Substitutions in a minibinder against Lactobacillus johnsonii FolD 1

The target is bifunctional protein FolD 1 from Lactobacillus johnsonii: MTNIINGRQIAKQLNQETKTRVDKLKEEGIIPGIVVILVGDDPASVIYTRNKQKNAEKLGMKSILRKFPKDVSQAEVLQAIHHYNDDPTIHAILIQLPLPKHLNQTELIEAIAPEKDVDGFNSKNVGKLYNNEEGHYPVSCTSRGIMTLLHTYLDKIEGLNVTIVGRSILVSRPLQSLLINENATVTMVSLHTDNIDYYTKHADILVVAAGKPNLIKKDQVKPGATVIDVGINRMANHYLVGDVDFDDVKEVAKNITPVPGGVGPMTIATLMQQTVDLAEWNK

The starting design is a minibinder of 86 residues: MRKLTPEERKSAADWADALQDFLVWGAEPDDFDREEAEDVERLLAALQQISEDPDATDEERERAAALLHRLRSSPRLARILREHLG

Structure prediction before any mutation:
Amino acid sequence: MTNIINGRQIAKQLNQETKTRVDKLKEEGIIPGIVVILVGDDPASVIYTRNKQKNAEKLGMKSILRKFPKDVSQAEVLQAIHHYNDDPTIHAILIQLPLPKHLNQTELIEAIAPEKDVDGFNSKNVGKLYNNEEGHYPVSCTSRGIMTLLHTYLDKIEGLNVTIVGRSILVSRPLQSLLINENATVTMVSLHTDNIDYYTKHADILVVAAGKPNLIKKDQVKPGATVIDVGINRMANHYLVGDVDFDDVKEVAKNITPVPGGVGPMTIATLMQQTVDLAEWNK
Amino acid sequence: MRKLTPEERKSAADWADALQDFLVWGAEPDDFDREEAEDVERLLAALQQISEDPDATDEERERAAALLHRLRSSPRLARILREHLG
């Protein structure tokens, strides 16, 4: 019998835990504070940043949405980042992507202080993850959210074969590091891989982040595998589907995420969790 | 009623796409306030106008009609609007 991984319910539980942590910090005189930088007015970005702000406020956090016109200069955005880096009431800073082409994204991300880099994109934090350094540092929220799902549904990750289909810097590579640091065997493949089925069919955990609708079918999945679908694809009729053919693969998987309702909800809940982490680590 | 420009037609459709994605992700009534719910009603009206606008392209009319149908068929959006607007 296949378990459907309920990412919405797990995110709700995580948010309740986060709210308790916020309440305790407030008793100590600390209000976790997050700044979201938004450039331009792309509707998806506006909705996502508004949702991040409302989720932070529901949890009792200070939330600033710093808006810039789409033609804002690089220098103006840098000045704002430096201002928030120096503001002791702000513990977390993120930049809503994508940015307009005239802005240097890498420079702006690197300007965020590593101790406020709630997205885990600053090269210093990426390096700490890569090196499996001791101590505390933020990591990619989607990748961390996936680890939370895995820890909820699996007794251990150590020794398991994991195949990740996709090589993205934002999700797949941070996830590879997190899994290796927990002693999993990780194979990273892509649409360029000859005989991709060999790797997917031997995986105890299969993570699919390829950006191709219904790429993975049941005959490519090890019976009893845990299947994590990171993909979100818009079809011509405006339906959203994952990279995994859910109805087909659930016939053989032990645990499977749906799209929507699997990985996506974990990203926002993990962002809230990591904001509180940063406030706690740097108090 | 003022006729939408080509830029406004594109913007309305882009907002409707984004709203549909948010609803699929599990948007709840408390993710909206009354003003935002009223903005959604205006967006639905704009999609209706675009779908019937002879000056819009066939692609624009078809996109607006499809988006309007999807949004009006959403039980989640209906609940959100009912809770804020009655």

The site spans a target helix running from P43 to K58, a strand and loop region from I232 to V241, and the segment from V259 to I268. Its hydrophobic patches are accompanied by basic residues, including R8, R50, K54, K58 and R234. The binder lays its first helix across this surface, with further contacts from the following loop and later helices. All structures and binding effects described here come from computation, not from experiment. Each variant is made from, and compared with, the best design so far, called the incumbent.

Variant 1 is V24E + R70E. Binder V24 rests against target L240 and P260 and makes a backbone hydrogen bond to R8, while binder R70 lies against target Y239. The modelled interaction gets weaker, and the starting design stays. No reliable binding geometry emerges, so the new contacts are unknown. A carboxylate may be unwelcome against either nonpolar surface, but the two effects cannot be separated.

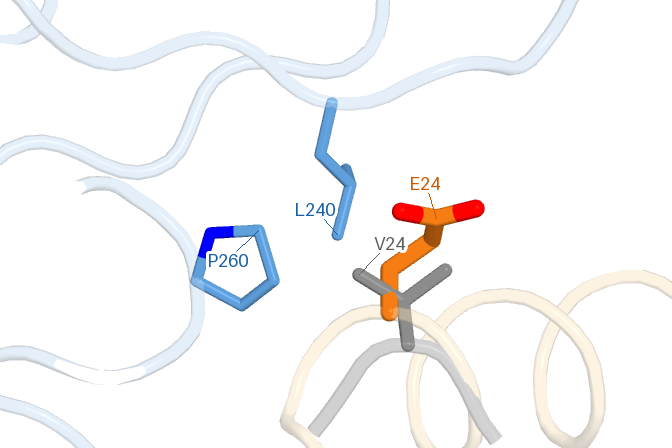
Binder V24E beside target L240 and P260, with the old side chain gray, the new one orange and target residues blue. Each close-up shows one of several predicted models, with close polar atoms joined by dashes; the text counts only contacts that most of the models share.

Variant 2 is E36D. In the binder's second helix, E36 forms salt bridges with target R50 and K54. The modelled interaction is essentially unchanged, and the incumbent stands. Aspartate keeps both bridges, which suggests that an acid shorter by one methylene can still do the job.

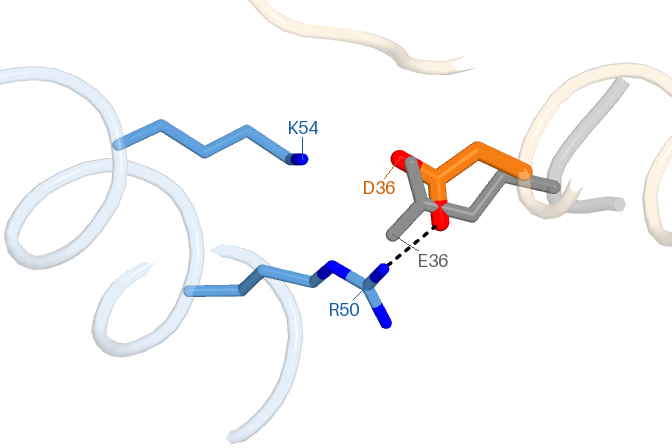
Binder E36D with target R50 and K54.

Variant 3 is W25Y + E36D. Binder W25 contacts target I232, G264 and P265, and binder E36 pairs with target R50 and K54. Again the modelled interaction holds about level, and neither substitution is kept. Tyrosine reaches I232 and G264 but misses P265. Both salt bridges survive, although binder D31 loses its backbone hydrogen bond to target K54. A smaller aromatic ring appears adequate at position 25.

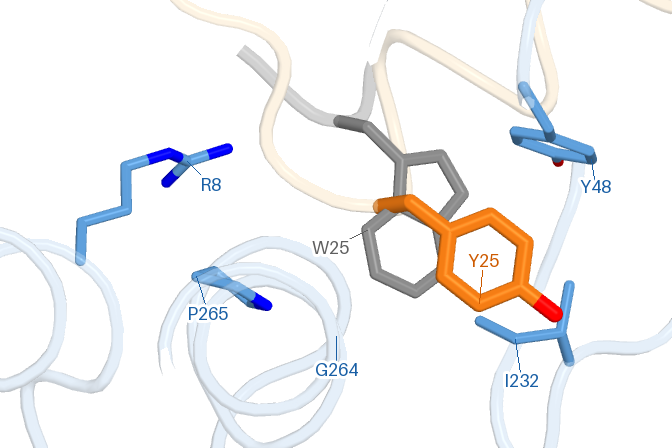
Binder W25Y among target R8, Y48, I232, G264 and P265.

Variant 4 is F22L. The ring of binder F22, in the first helix, sits against target I47 and N51. This substitution makes the modelled interaction much weaker and is discarded. The binder can no longer be placed with confidence. Since leucine is also hydrophobic, the size or flat shape of the ring probably matters.

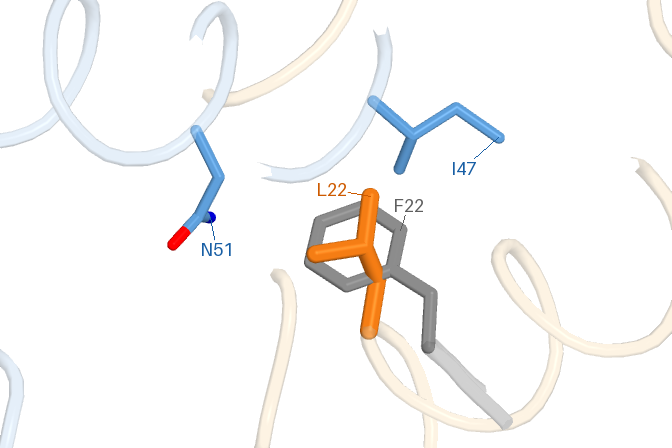
Binder F22L with target I47 and N51.

Variant 5 is D21Y + R70N. Binder D21 forms a salt bridge with target R234, and binder R70 contacts target Y239. The modelled interaction gets stronger, and this variant becomes the incumbent. Y21 lies against target I232, R234 and L240 and hydrogen-bonds to R234, while N70 still touches Y239. Binder Q20 and V24 also gain packing, on target L240 and I232 respectively. Removing a charge beside this hydrophobic patch may help the helix settle, though neither substitution is tested alone.

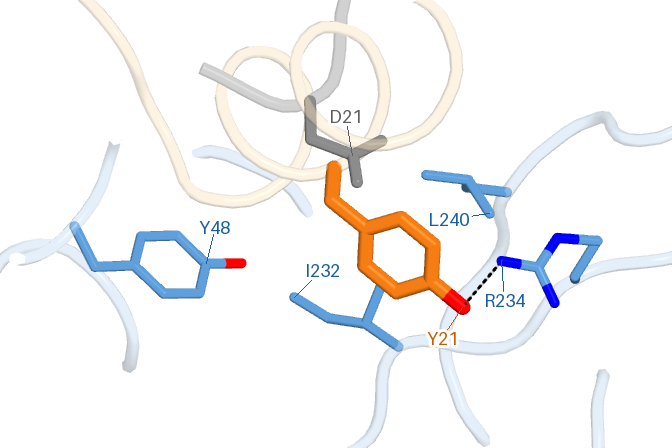
Binder D21Y with target Y48, I232, R234 and L240.

Variant 6 is F22M + E36D. Binder F22 touches target I47 and N51; binder E36 leans on target R50 and bridges to both R50 and K54. The result is a much weaker modelled interaction, so the pair is dropped. Methionine touches the same two residues as the ring did, while D36 retains only the K54 bridge. Because E36D was tolerated on the earlier background, suspicion falls mainly on F22M: a flexible chain may reach the same neighbours without fitting them as well.

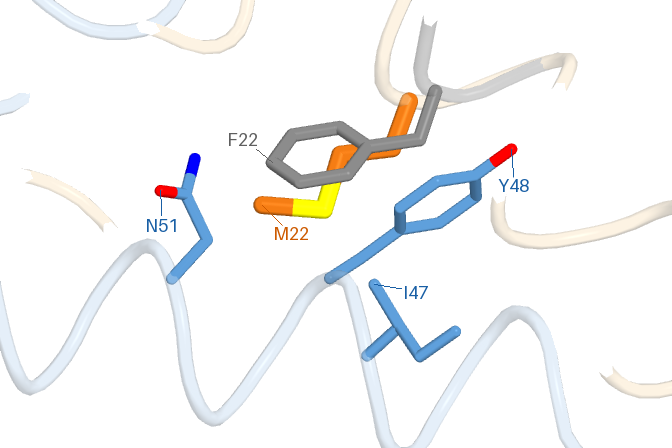
Binder F22M with target I47, Y48 and N51.

Variant 7 is W15V. In the first helix, binder W15 covers target P43, V46 and I47. With valine the modelled interaction weakens, and tryptophan stays. Of the three contacts only P43 remains, so the small side chain probably leaves too much of this hydrophobic patch uncovered.

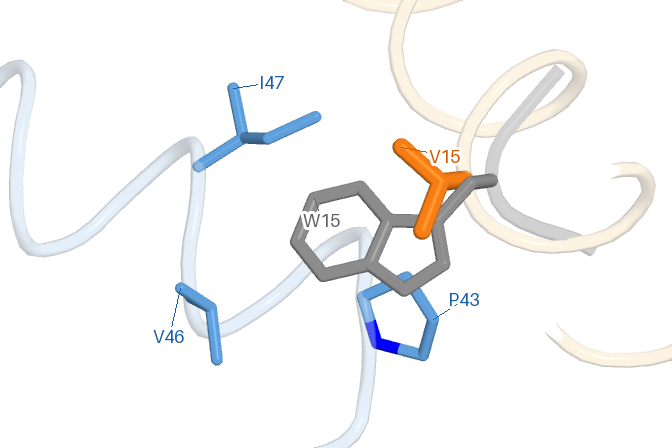
Binder W15V with target P43, V46 and I47.

Variant 8 is R76D. In the fourth helix, binder R76 lies against target R8, bringing two positive charges together. Reversing the charge strengthens the modelled interaction, and R76D is carried forward. D76 forms a salt bridge with R8, so the likely explanation is that attraction replaces repulsion. Another binder arginine, R79, now sits near target R8.

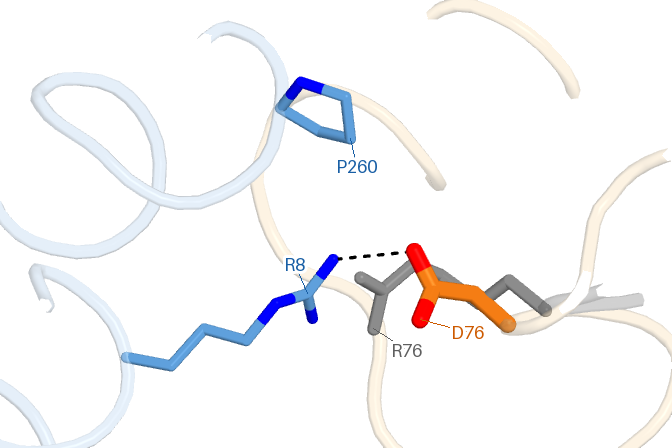
Binder R76D with target R8 and P260.

Variant 9 is D30I + R79E. Binder loop residue D30 touches target K58 and forms a salt bridge with it, while binder R79 is close to target R8. The modelled interaction comes out weaker, leaving the incumbent in place. I30 only grazes K58, and E79 finds no lasting partner. The pair seems to give up a salt bridge without getting one back, although the individual costs are unknown.

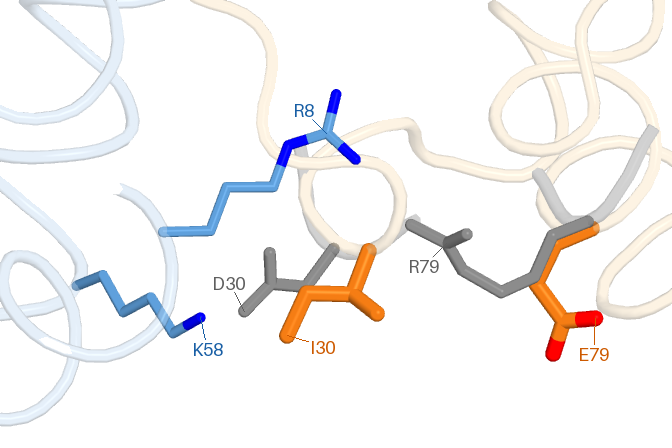
Binder D30I + R79E with target R8 and K58.

Variant 10 is V24E + W25E. Binder V24 now contacts target I232, L240 and P260, and binder W25 contacts target Y48, I232 and G264. The modelled interaction gets far weaker, and both substitutions are rejected. The glutamates do find partners: E24 forms a salt bridge with target R234, and E25 hydrogen-bonds to the backbone of target G261. Both lose I232, however, and the polar contacts probably cannot repay the cost of stripping water from two charges in a largely nonpolar site.

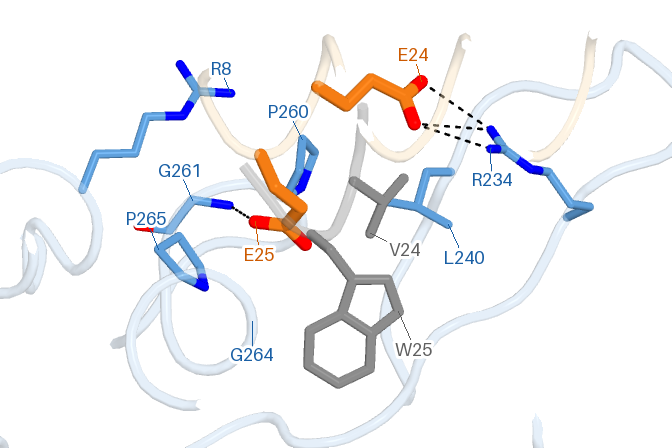
Binder V24E + W25E with target R8, R234, L240, P260, G261, G264 and P265.

Variant 11 is A66L. Binder A66, in the third helix, touches target H238. There is no clear change in the modelled interaction, so alanine is retained. Leucine reaches target N237 as well as H238, but extra contact with these polar residues apparently adds little.

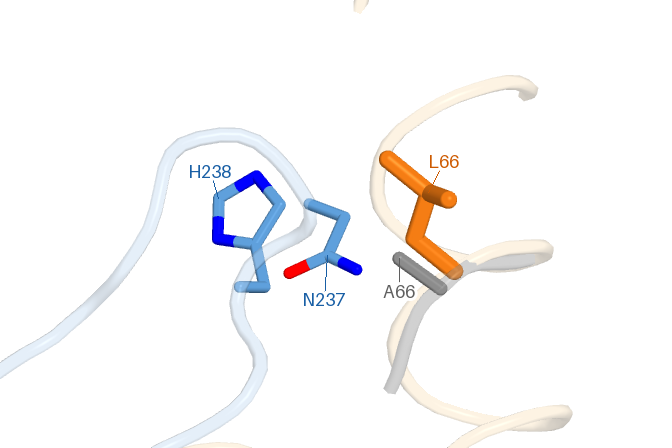
Binder A66L with target N237 and H238.

Variant 12 is Y21G + N70R. Binder Y21 contacts target I232, R234 and L240, with a hydrogen bond to R234. Binder N70 touches target Y239 and hydrogen-bonds to the backbone of N237. A stronger modelled interaction makes this the new incumbent. G21 scarcely meets the target, but the restored R70 and binder Q20 each lie against target Y239 and hydrogen-bond to the L240 backbone. Binder W25 gains target I268, while binder D30 and D31 lose their salt bridges to target K58. The tyrosine is evidently dispensable here. Glycine, also uncharged, may leave room for its neighbours to fit more closely, but its effect cannot be separated from that of the arginine.

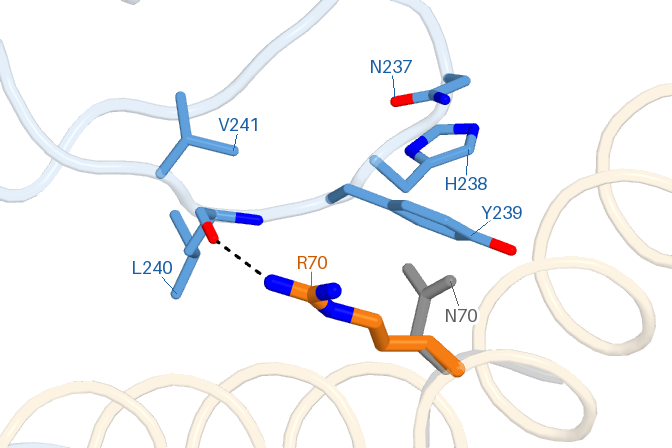
Binder N70R with target N237, H238, Y239, L240 and V241.

Variant 13 is F32L + E36I. Binder F32 just brushes target K54, and binder E36 bridges to target R50 and K54. The modelled interaction weakens sharply, and the incumbent is kept. L32 has no consistent target contact, while I36 touches R50 but can form neither salt bridge. Lost charge pairing is a plausible cause, though F32 may also support the binder's loop.

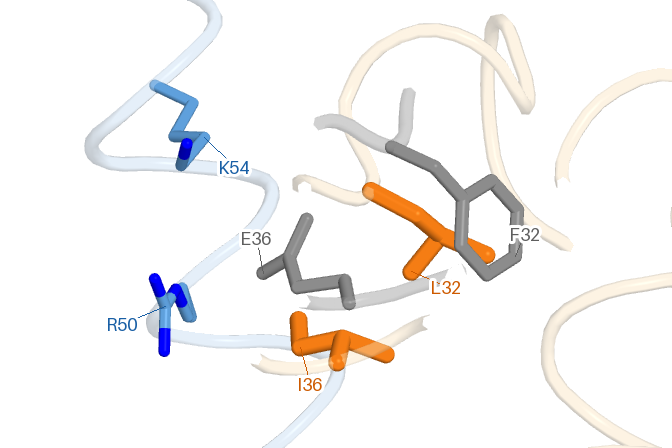
Binder F32L + E36I with target R50 and K54.

Variant 14 is W25D + G26V. Binder W25 nestles among target Y48, I232, G264 and I268, and binder G26 makes a backbone hydrogen bond to target R8. Together the substitutions give a far weaker modelled interaction and are set aside. D25 touches Y48 and I232 and hydrogen-bonds to Y48, while V26 takes over G264 and I268. The R8 bond is lost, as are those from binder Q20 and R70 to the target L240 backbone. As in variant 10, an acid seems a poor replacement for the ring, although both cases include a second substitution.

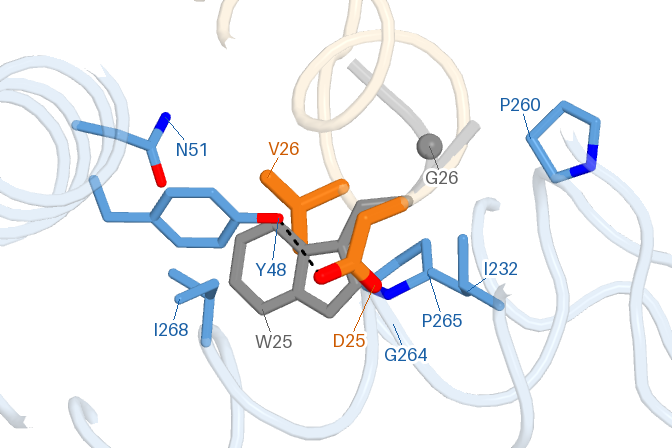
Binder W25D + G26V with target Y48, N51, I232, P260, G264, P265 and I268.

Variant 15 is D14E + D31N. Binder D14 makes only glancing contact with target P43. Binder D31 hydrogen-bonds to target N51 and, through its backbone, to K54. The modelled interaction is weaker, so neither substitution is adopted. E14 remains marginal, and N31 keeps the K54 bond but loses the one to N51. Binder G26, A27 and E28 also lose contacts with target R8. A shift of the loop may be responsible, but it cannot be assigned to either substitution alone.

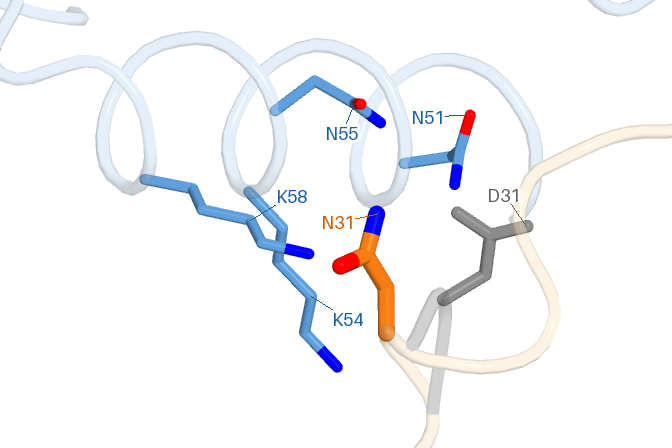
Binder D31N with target N51, K54, N55 and K58.

The best design overall is variant 12: MRKLTPEERKSAADWADALQGFLVWGAEPDDFDREEAEDVERLLAALQQISEDPDATDEERERAAALLHRLRSSPDLARILREHLG

It differs from the start by D21G + R76D, since position 70 has returned to arginine. Its modelled interaction is much stronger than that of the starting design, and its interface is predicted with confidence.

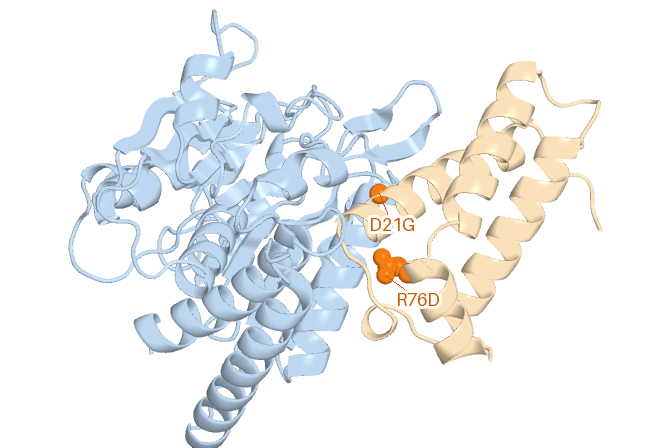
The final complex, with the target pale blue, the binder pale orange and the side chains that differ from the start as orange spheres.

Against this target, the predictions favor a hydrophobic face on the binder's first helix. It carries a large side chain, W15, over target P43, V46 and I47; phenylalanine at 22 against target I47, Y48 and N51; nonpolar V24 on target I232 and L240; and an aromatic ring at 25 near target I232 and G264. Glycine at binder position 21 does well in combination with R70, an arrangement in which binder Q20 and R70 both hydrogen-bond to the target backbone.

Around this face, the predictions favor acids that meet the target's basic residues: at binder position 36 for target R50 and K54, and at 76 for target R8. They also favor retaining the binder loop with G26, D30 and D31, although that evidence comes from paired substitutions. They disfavor a small residue at 15, aliphatic replacements at 22, acids at 24 and 25, and a positive charge at 76.